Engineer: The starting design is an 88-residue minibinder against ribosomal RNA large subunit methyltransferase H from Pseudomonadota.

Target sequence: MKITLGVIGKCKAGSPEGEIIARYAERMKWTLNIREKDNASQQDEARFLQFCIAPGAKVVVLDERGKNISSPELAGIVENWMLSGCSEICFLIGGADGHLDSTRQKADLLLSFGRLTLPHILMRAVLTEQIYRIETIIGGHPYHRA

Starting design: GSGVDLDDLEVEFDGKTFRNAKDMFDYATDEIEELIDKADEEDSEESQASVGELEDAFLEAKEIYVQGKDAKAFKAAFRKFKKAYKRQ

Predicted starting complex, target first:
């Protein structure tokens, strides 16, 4: 499985968030690629996020309006996509002003991390941990404890 | 039209020949990301607009490819994209 994160905001090398991301990326068997752009106009940000979507990839958009689901539920969705022949998933994290409707319309899944407000750089680190976690659930690795 | 399968359409881009358009899009994504980074570093309206036009042409060609129904429209969009890329 190839995973692309399309994200707004650049993460400094050596930051705590960057170190968390690197540690989980090293543990993954799936390939993780992160494409990032500096904060810009909402229109330029949306253009970049949509640019990150590989042809035929399933698209997960992180948005406050999204479904708030458990890690096993997310693993189930991803596993069903894999069984249907999906080889690429693109996760999109927008800027502070959120997504345009055109970006949300690309979503195969609109996902929320819940009702708490998180900094978008921290959301990236949390998302990376969740991608590793769902990989372990699908693969039967004991990292996840029900 | 014809029943031309876009998944089997060989394409040329940046002096390279690709077995299919998907492989070309994967390659072009990496190349264009470098141009986006340069435009962000220059941080001017002109550089952002120039790379934005390239991104728009890329997105149009990709969308027509994903729809998979119109090889003529794809070839036209792909030519427009290649022209925008050469202007960089």
């Amino acid at each position: 499985m190839k995973i692309t994160l399309g994200v707004i905001g650049k993460c400094k090398a050596g930051s705590p968030e960057g170190e968390i991301i690197a540690r989980y990326a090293e543990r993954m068997k799936w390939t993780l690629n992160i494409r990032e752009k500096d904060n810009a106009s909402q229109q330029d940000e949306a253009r970049f996020l949509q640019f990150c979507i590989a042809p035929g990839a399933k698209v997960v958009v992180l948005d406050e309006r999204g479904k708030n689901i458990s890690s096993p539920e997310l693993a189930g969705i991803v596993e069903n996509w894999m069984l249907s022949g999906c080889s690429e998933i693109c996760f999109l994290i927008g800027g502070a002003d959120g997504h345009l409707d055109s970006t949300r319309q690309k979503a195969d899944l609109l996902l929320s991390f819940g009702r708490l407000t998180l900094p978008h750089i921290l959301m990236r680190a949390v998302l990376t941990e969740q991608i590793y976690r769902i990989e372990t659930i699908i693969g039967g690795h004991p990292y996840h404890r029900a | 039209g014809s029943g031309v399968d876009l998944d089997d359409l060989e394409v040329e881009f940046d002096g390279k020949t690709f077995r299919n358009a998907k492989d070309m899009f994967d390659y072009a994504t990496d190349e264009i990301e470098e141009l986006i980074d340069k435009a962000d570093e220059e941080d001017s309206e002109e550089s952002q607009a120039s790379v934005g036009e390239l991104e728009d042409a890329f997105l149009e060609a990709k969308e027509i490819y994903v729809q998979g129904k119109d090889a003529k429209a794809f070839k036209a969009a792909f030519r427009k994209f290649k022209k925008a890329y050469k202007r960089q």

How does it sit on the target?

Analyst: All structures and binding outcomes here are computational estimates, and none has been measured. Two binder helices face the target. T29, I32 and I36 from the first and F58 from the second surround the target's F51, while the binder's K22, F25, K62, Y65 and V66 gather around the target's P55. Acidic binder side chains form salt bridges with the target's K10, R35, K37, R47 and K106.

Engineer: In the first helix, I32 rests against the target's F51. What does I32V do?

Analyst: It is predicted to weaken binding sharply, and the variant has no reliable docked position. Valine is just one carbon shorter, so the likely lesson is that the fit against the ring depends on isoleucine's reach.

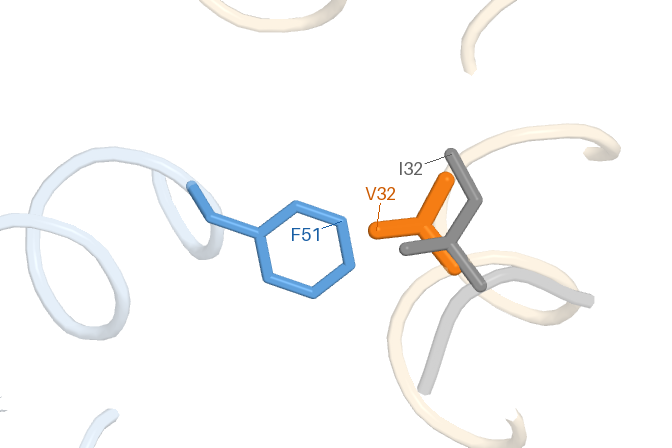
I32V laid onto the earlier design's pose beside F51, with the old side chain gray, the new one orange and the target's residues blue. Throughout, dashed lines are the polar contacts of just the one model drawn; the description keeps to bonds found in a majority of the models.

Engineer: What about I32H, putting a ring where the isoleucine meets the target's F51?

Analyst: Predicted binding is far weaker, again without a trustworthy pose. Histidine is flat and polar, and probably cannot reproduce the shape or hydrophobic surface of isoleucine.

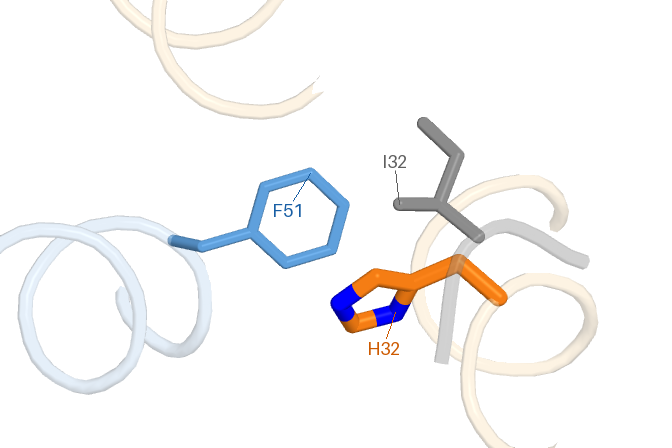
I32H with the target's F51.

Engineer: On the same helix, F25 lies against the target's P55. How does F25L fare?

Analyst: It is expected to reduce affinity. Leucine still reaches the proline, and the binder's E33 gains contact with the target's F51, so no missing contact explains it. Aromatic faces pair well with proline rings, which may give phenylalanine the advantage.

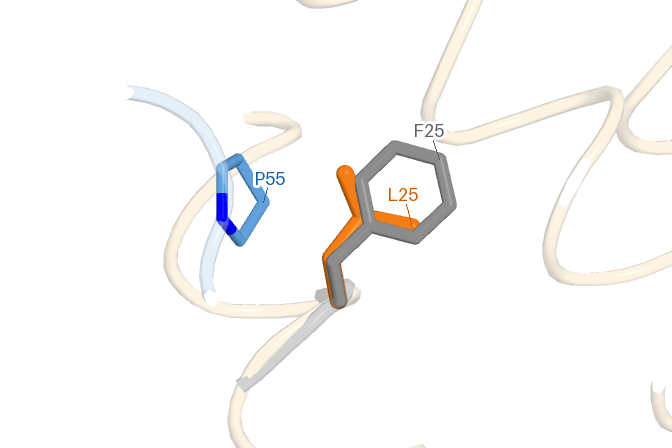
F25L with the target's P55.

Engineer: The binder's E33 leans on the target's R35 and forms a salt bridge with it. What happens with E33W?

Analyst: The model predicts much weaker binding. Tryptophan contacts the target's R47, F48 and F51 instead. Elsewhere, the binder's K22, I36 and D37 lose their links to the target's P55, F48 and K10, respectively. The bulky ring seems to make room for itself by shifting the binder.

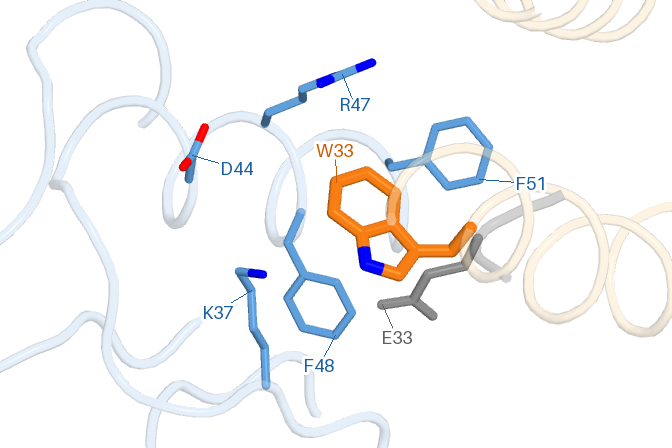
E33W with the old binder laid onto the new pose, showing the target's K37, D44, R47, F48 and F51.

Engineer: Take T29A with E63N. The binder's T29 touches the target's R35 and F51, and its E63, in the second helix, pairs with the target's K106.

Analyst: Together they are expected to reduce affinity greatly, and no dependable pose emerges. One edit trims a packing side chain and the other removes a charge, but this variant cannot separate their effects.

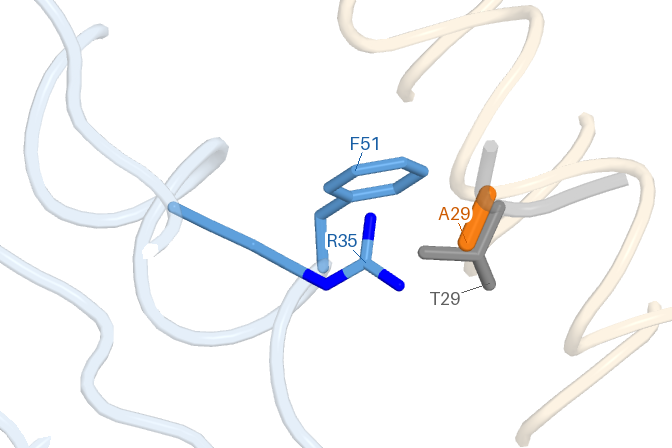
T29A with the target's R35 and F51.

Engineer: In the second helix, L59 sits against the target's Q50. What comes of L59V?

Analyst: Predicted binding is stronger, so this variant becomes the parent sequence. Valine contacts the target's F51 instead. The binder's K22 loses touch with the target's P55, and its K62 gives up a hydrogen bond to the backbone of the target's Q50. A compact hydrophobic group beside the aromatic ring plausibly outweighs those losses.

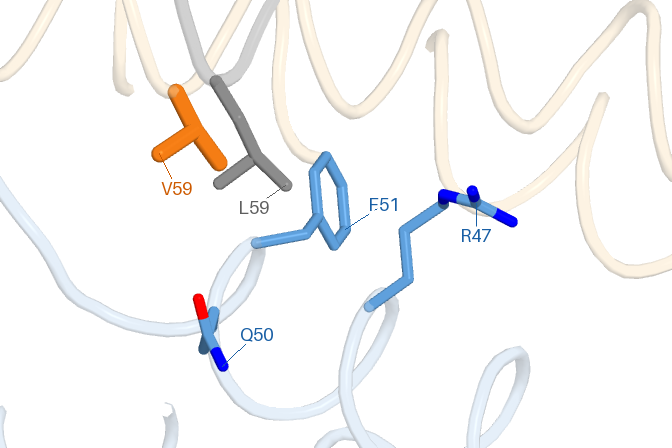
L59V with the target's R47, Q50 and F51.

Engineer: On that parent sequence, what does T29A do alone, at the threonine touching the target's R35 and F51?

Analyst: It is predicted to weaken binding severely. Alanine keeps contact with F51 but loses R35, and new hydrogen bonds from the binder's E33 and D40 to the target backbone do not compensate. Threonine probably fills the space between those target side chains. This edit could also account for the earlier result with E63N.

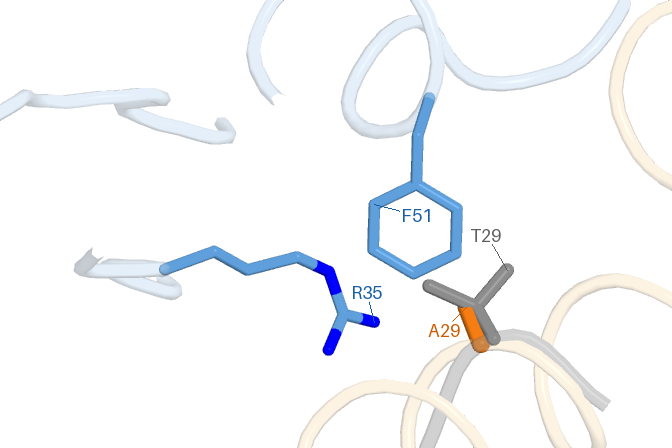
T29A with the target's R35 and F51.

Engineer: Consider E33Q with E63N. These binder glutamates form salt bridges with the target's R35 and K106, respectively.

Analyst: The pair is expected to enhance affinity, and both edits join L59V in the parent sequence. Q33 hydrogen-bonds to the backbone of the target's E36 and rests against its F48, while N63 only grazes its K106. The binder's D40 also gains packing and a backbone hydrogen bond with the target's D38. A neutral amide may suit a spot between backbone and an aromatic ring better than a charge does, though neither edit can be credited alone.

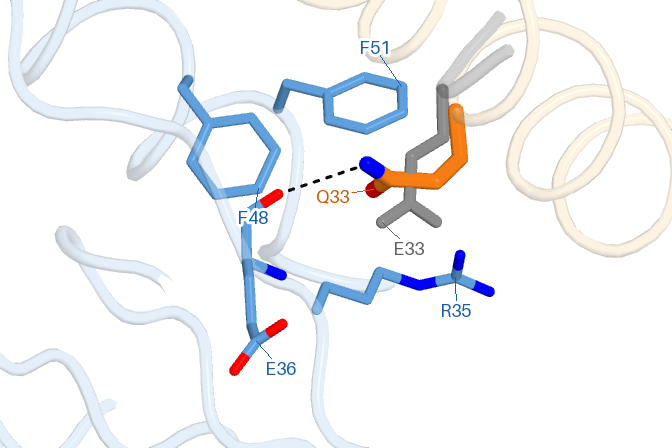
E33Q with the target's R35, E36, F48 and F51.

Engineer: What about I32L with E55F? The binder's I32 touches the target's F51, and its E55 lies along the target's R47.

Analyst: Predicted binding is far weaker. L32 still meets F51, and F55 reaches both R47 and F51. The binder's I36 and D40 gain contacts with the target's K37 and K10, but its Q33 leaves the target's F48. Leucine's different branching or phenylalanine's bulk could disturb the fit, and the two cannot be told apart here.

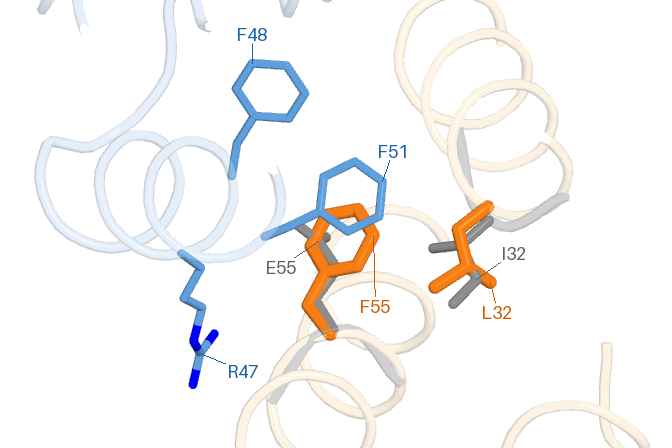
E55F and I32L with the target's R47, F48 and F51.

Engineer: The binder's D30 forms a salt bridge with the target's R35. How does D30T compare with the parent sequence?

Analyst: It is expected to reduce affinity. Threonine hardly reaches the arginine and has no charge to offer it. With position 33 already neutral, the aspartate may be especially useful as the remaining acidic partner for R35.

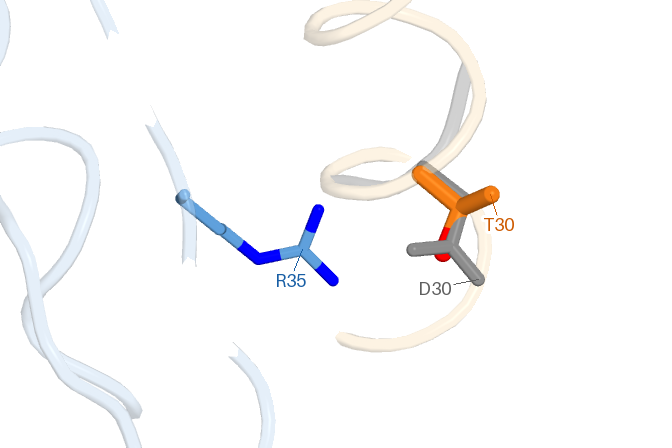
D30T with the target's R35.

Engineer: Suppose F58V comes with N63D. The binder's F58 contacts the target's F51, and its N63 just brushes the target's K106.

Analyst: Predicted binding is about the same, so the parent sequence stays. V58 still touches F51, and D63 restores the salt bridge to K106. The binder's E55 gains contact with the target's F51, while its Q33 loses the target's F48. Both edits may be harmless, or their effects may cancel.

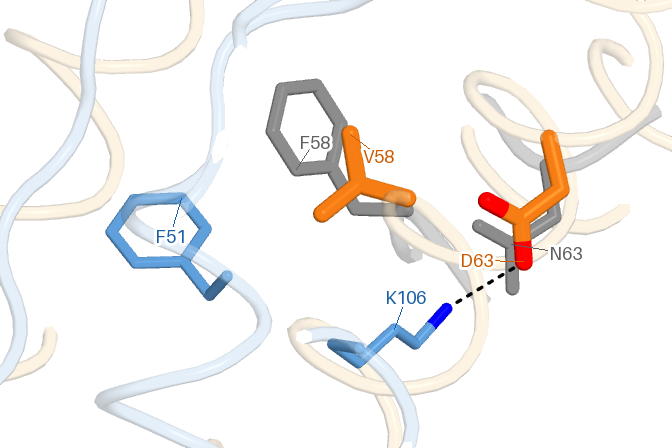
F58V and N63D with the target's F51 and K106.

Engineer: And E55I, at the binder glutamate lying along the target's R47?

Analyst: Affinity is expected to be essentially unchanged, and the edit is not kept. Isoleucine also rests on R47. The binder's D40 gains a salt bridge to the target's K10, and its Q33 loses contact with the target's F48. Position 55 appears to supply packing surface more than a necessary charge.

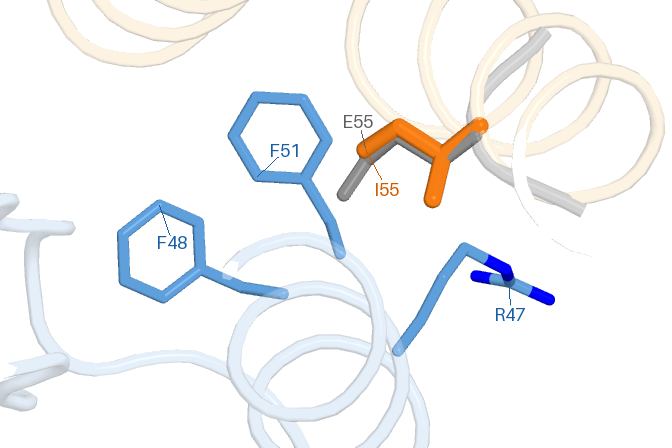
E55I with the target's R47, F48 and F51.

Engineer: In the second helix, G52 hydrogen-bonds to the target's R47 through its backbone. What does G52N do?

Analyst: It makes little difference to predicted binding and is not carried forward. Asparagine hydrogen-bonds to the target's D44 and R47 and lies against the arginine, while the binder's K22 regains the target's P55. The new polar bonds may simply replace bonds to water, leaving little net gain.

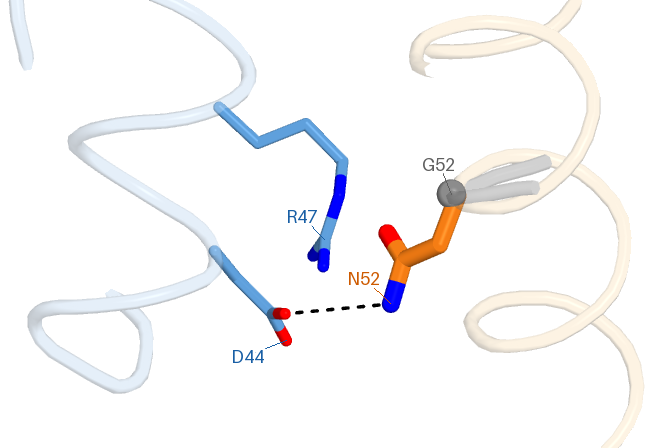
G52N with the target's D44 and R47.

Engineer: How about D40P with E55I? The binder's D40 forms a salt bridge with the target's K37. It also touches the target's D38 and hydrogen-bonds to its backbone, despite their like charges. The binder's E55 rests on the target's R47.

Analyst: That combination is predicted to weaken binding. P40 makes no lasting target contact, and the binder's Q48 loses its hydrogen bond to the target's K37. The binder's I55 keeps R47, and both it and Q33 reach the target's F51. Since E55I alone changes little, proline is the likelier cause: it removes the aspartate's polar contacts and may distort the helix.

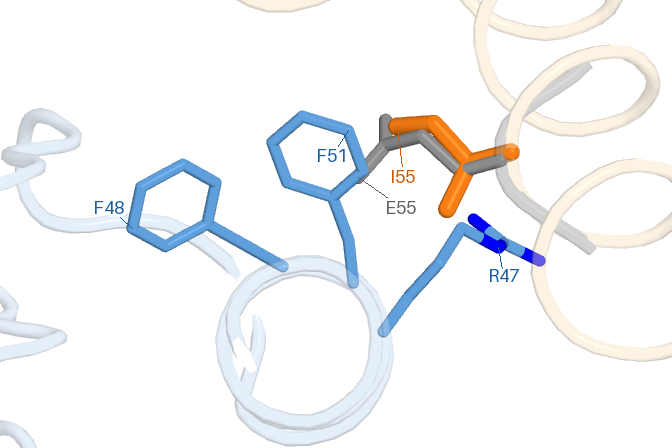
E55I with the target's R47, F48 and F51.

Engineer: What does F58Y do, adding a hydroxyl to the binder ring that meets the target's F51?

Analyst: Predicted binding is weaker. Tyrosine keeps that contact, and the binder's K62 regains its hydrogen bond to the backbone of the target's Q50, so the contacts offer no clear explanation. Given that valine is tolerated alongside N63D, the added length or polarity may be the difficulty.

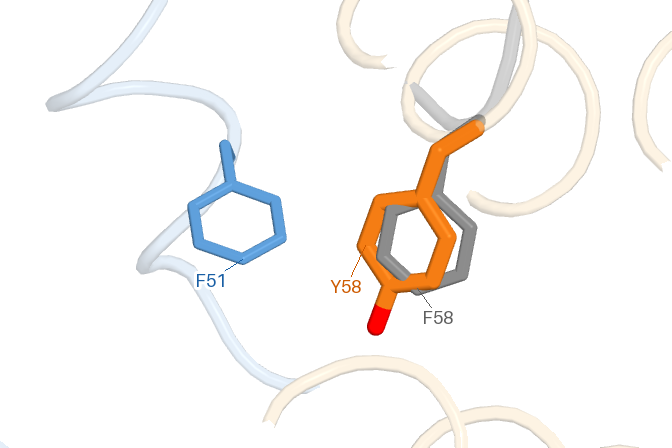
F58Y with the target's F51.

Engineer: Take Q33F with N63S. The binder's Q33 bonds to the backbone of the target's E36 and touches its F48, while the binder's N63 skims the target's K106.

Analyst: A large drop in affinity is expected. F33 contacts the target's R35, F48, F51 and C52, and S63 has no consistent partner. The binder's D40 and E55 gain contacts, but its F25 loses the target's P55, and its T29 loses both R35 and F51. The resemblance to E33W suggests that a big ring here displaces the first helix, although N63S may contribute.

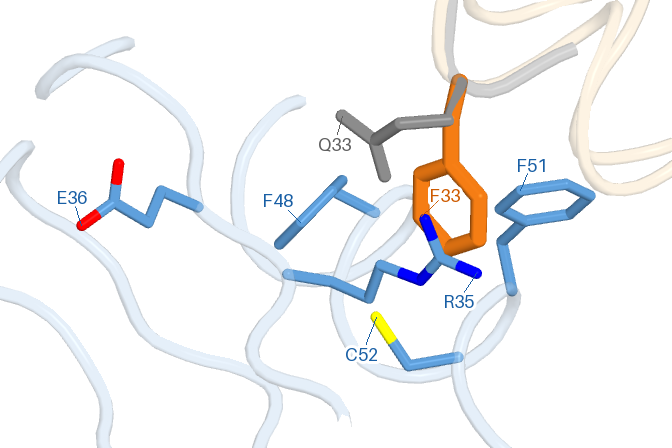
Q33F with the target's R35, E36, F48, F51 and C52.

Engineer: Which design comes out best overall?

Analyst: The one carrying E33Q, L59V and E63N. Its predicted binding is far stronger than that of the starting design, and its interface is modelled with confidence.

Final design: GSGVDLDDLEVEFDGKTFRNAKDMFDYATDEIQELIDKADEEDSEESQASVGELEDAFVEAKNIYVQGKDAKAFKAAFRKFKKAYKRQ

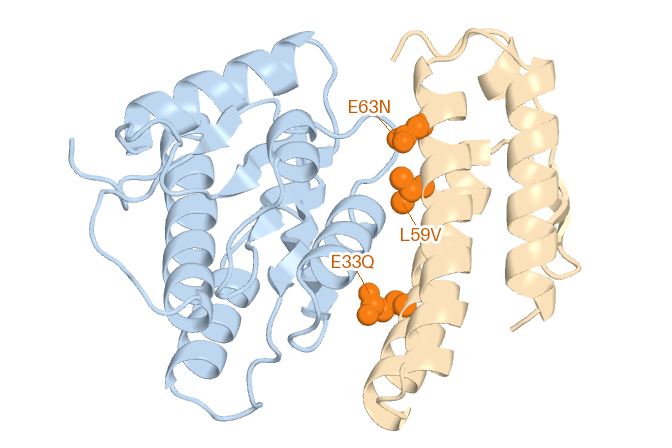
The whole final complex, with the target pale blue, the binder pale orange and the side chains that differ from the start as orange spheres.

Engineer: So what does this target want from a binder?

Analyst: The predictions favor a close fit around the target's F51, with threonine at binder position 29, isoleucine at 32, valine at 59 and a nonpolar side chain at 58. The binder's I36 also contacts that ring but is never varied. Against the target's P55, they favor phenylalanine over leucine at binder position 25.

Around that core, they favor keeping the binder's D30 for the target's R35 and its D40 for the target's K37. Glutamine at binder position 33 is favored in combination with asparagine at 63, while asparagine at 52 and isoleucine at 55 are merely tolerated.

They argue against shortening the side chain at 29 or 32, and against histidine at 32, large aromatic rings at 33, tyrosine at 58 and probably proline at 40. On this surface, added contacts do not guarantee stronger predicted binding, especially when they come at the expense of the existing fit.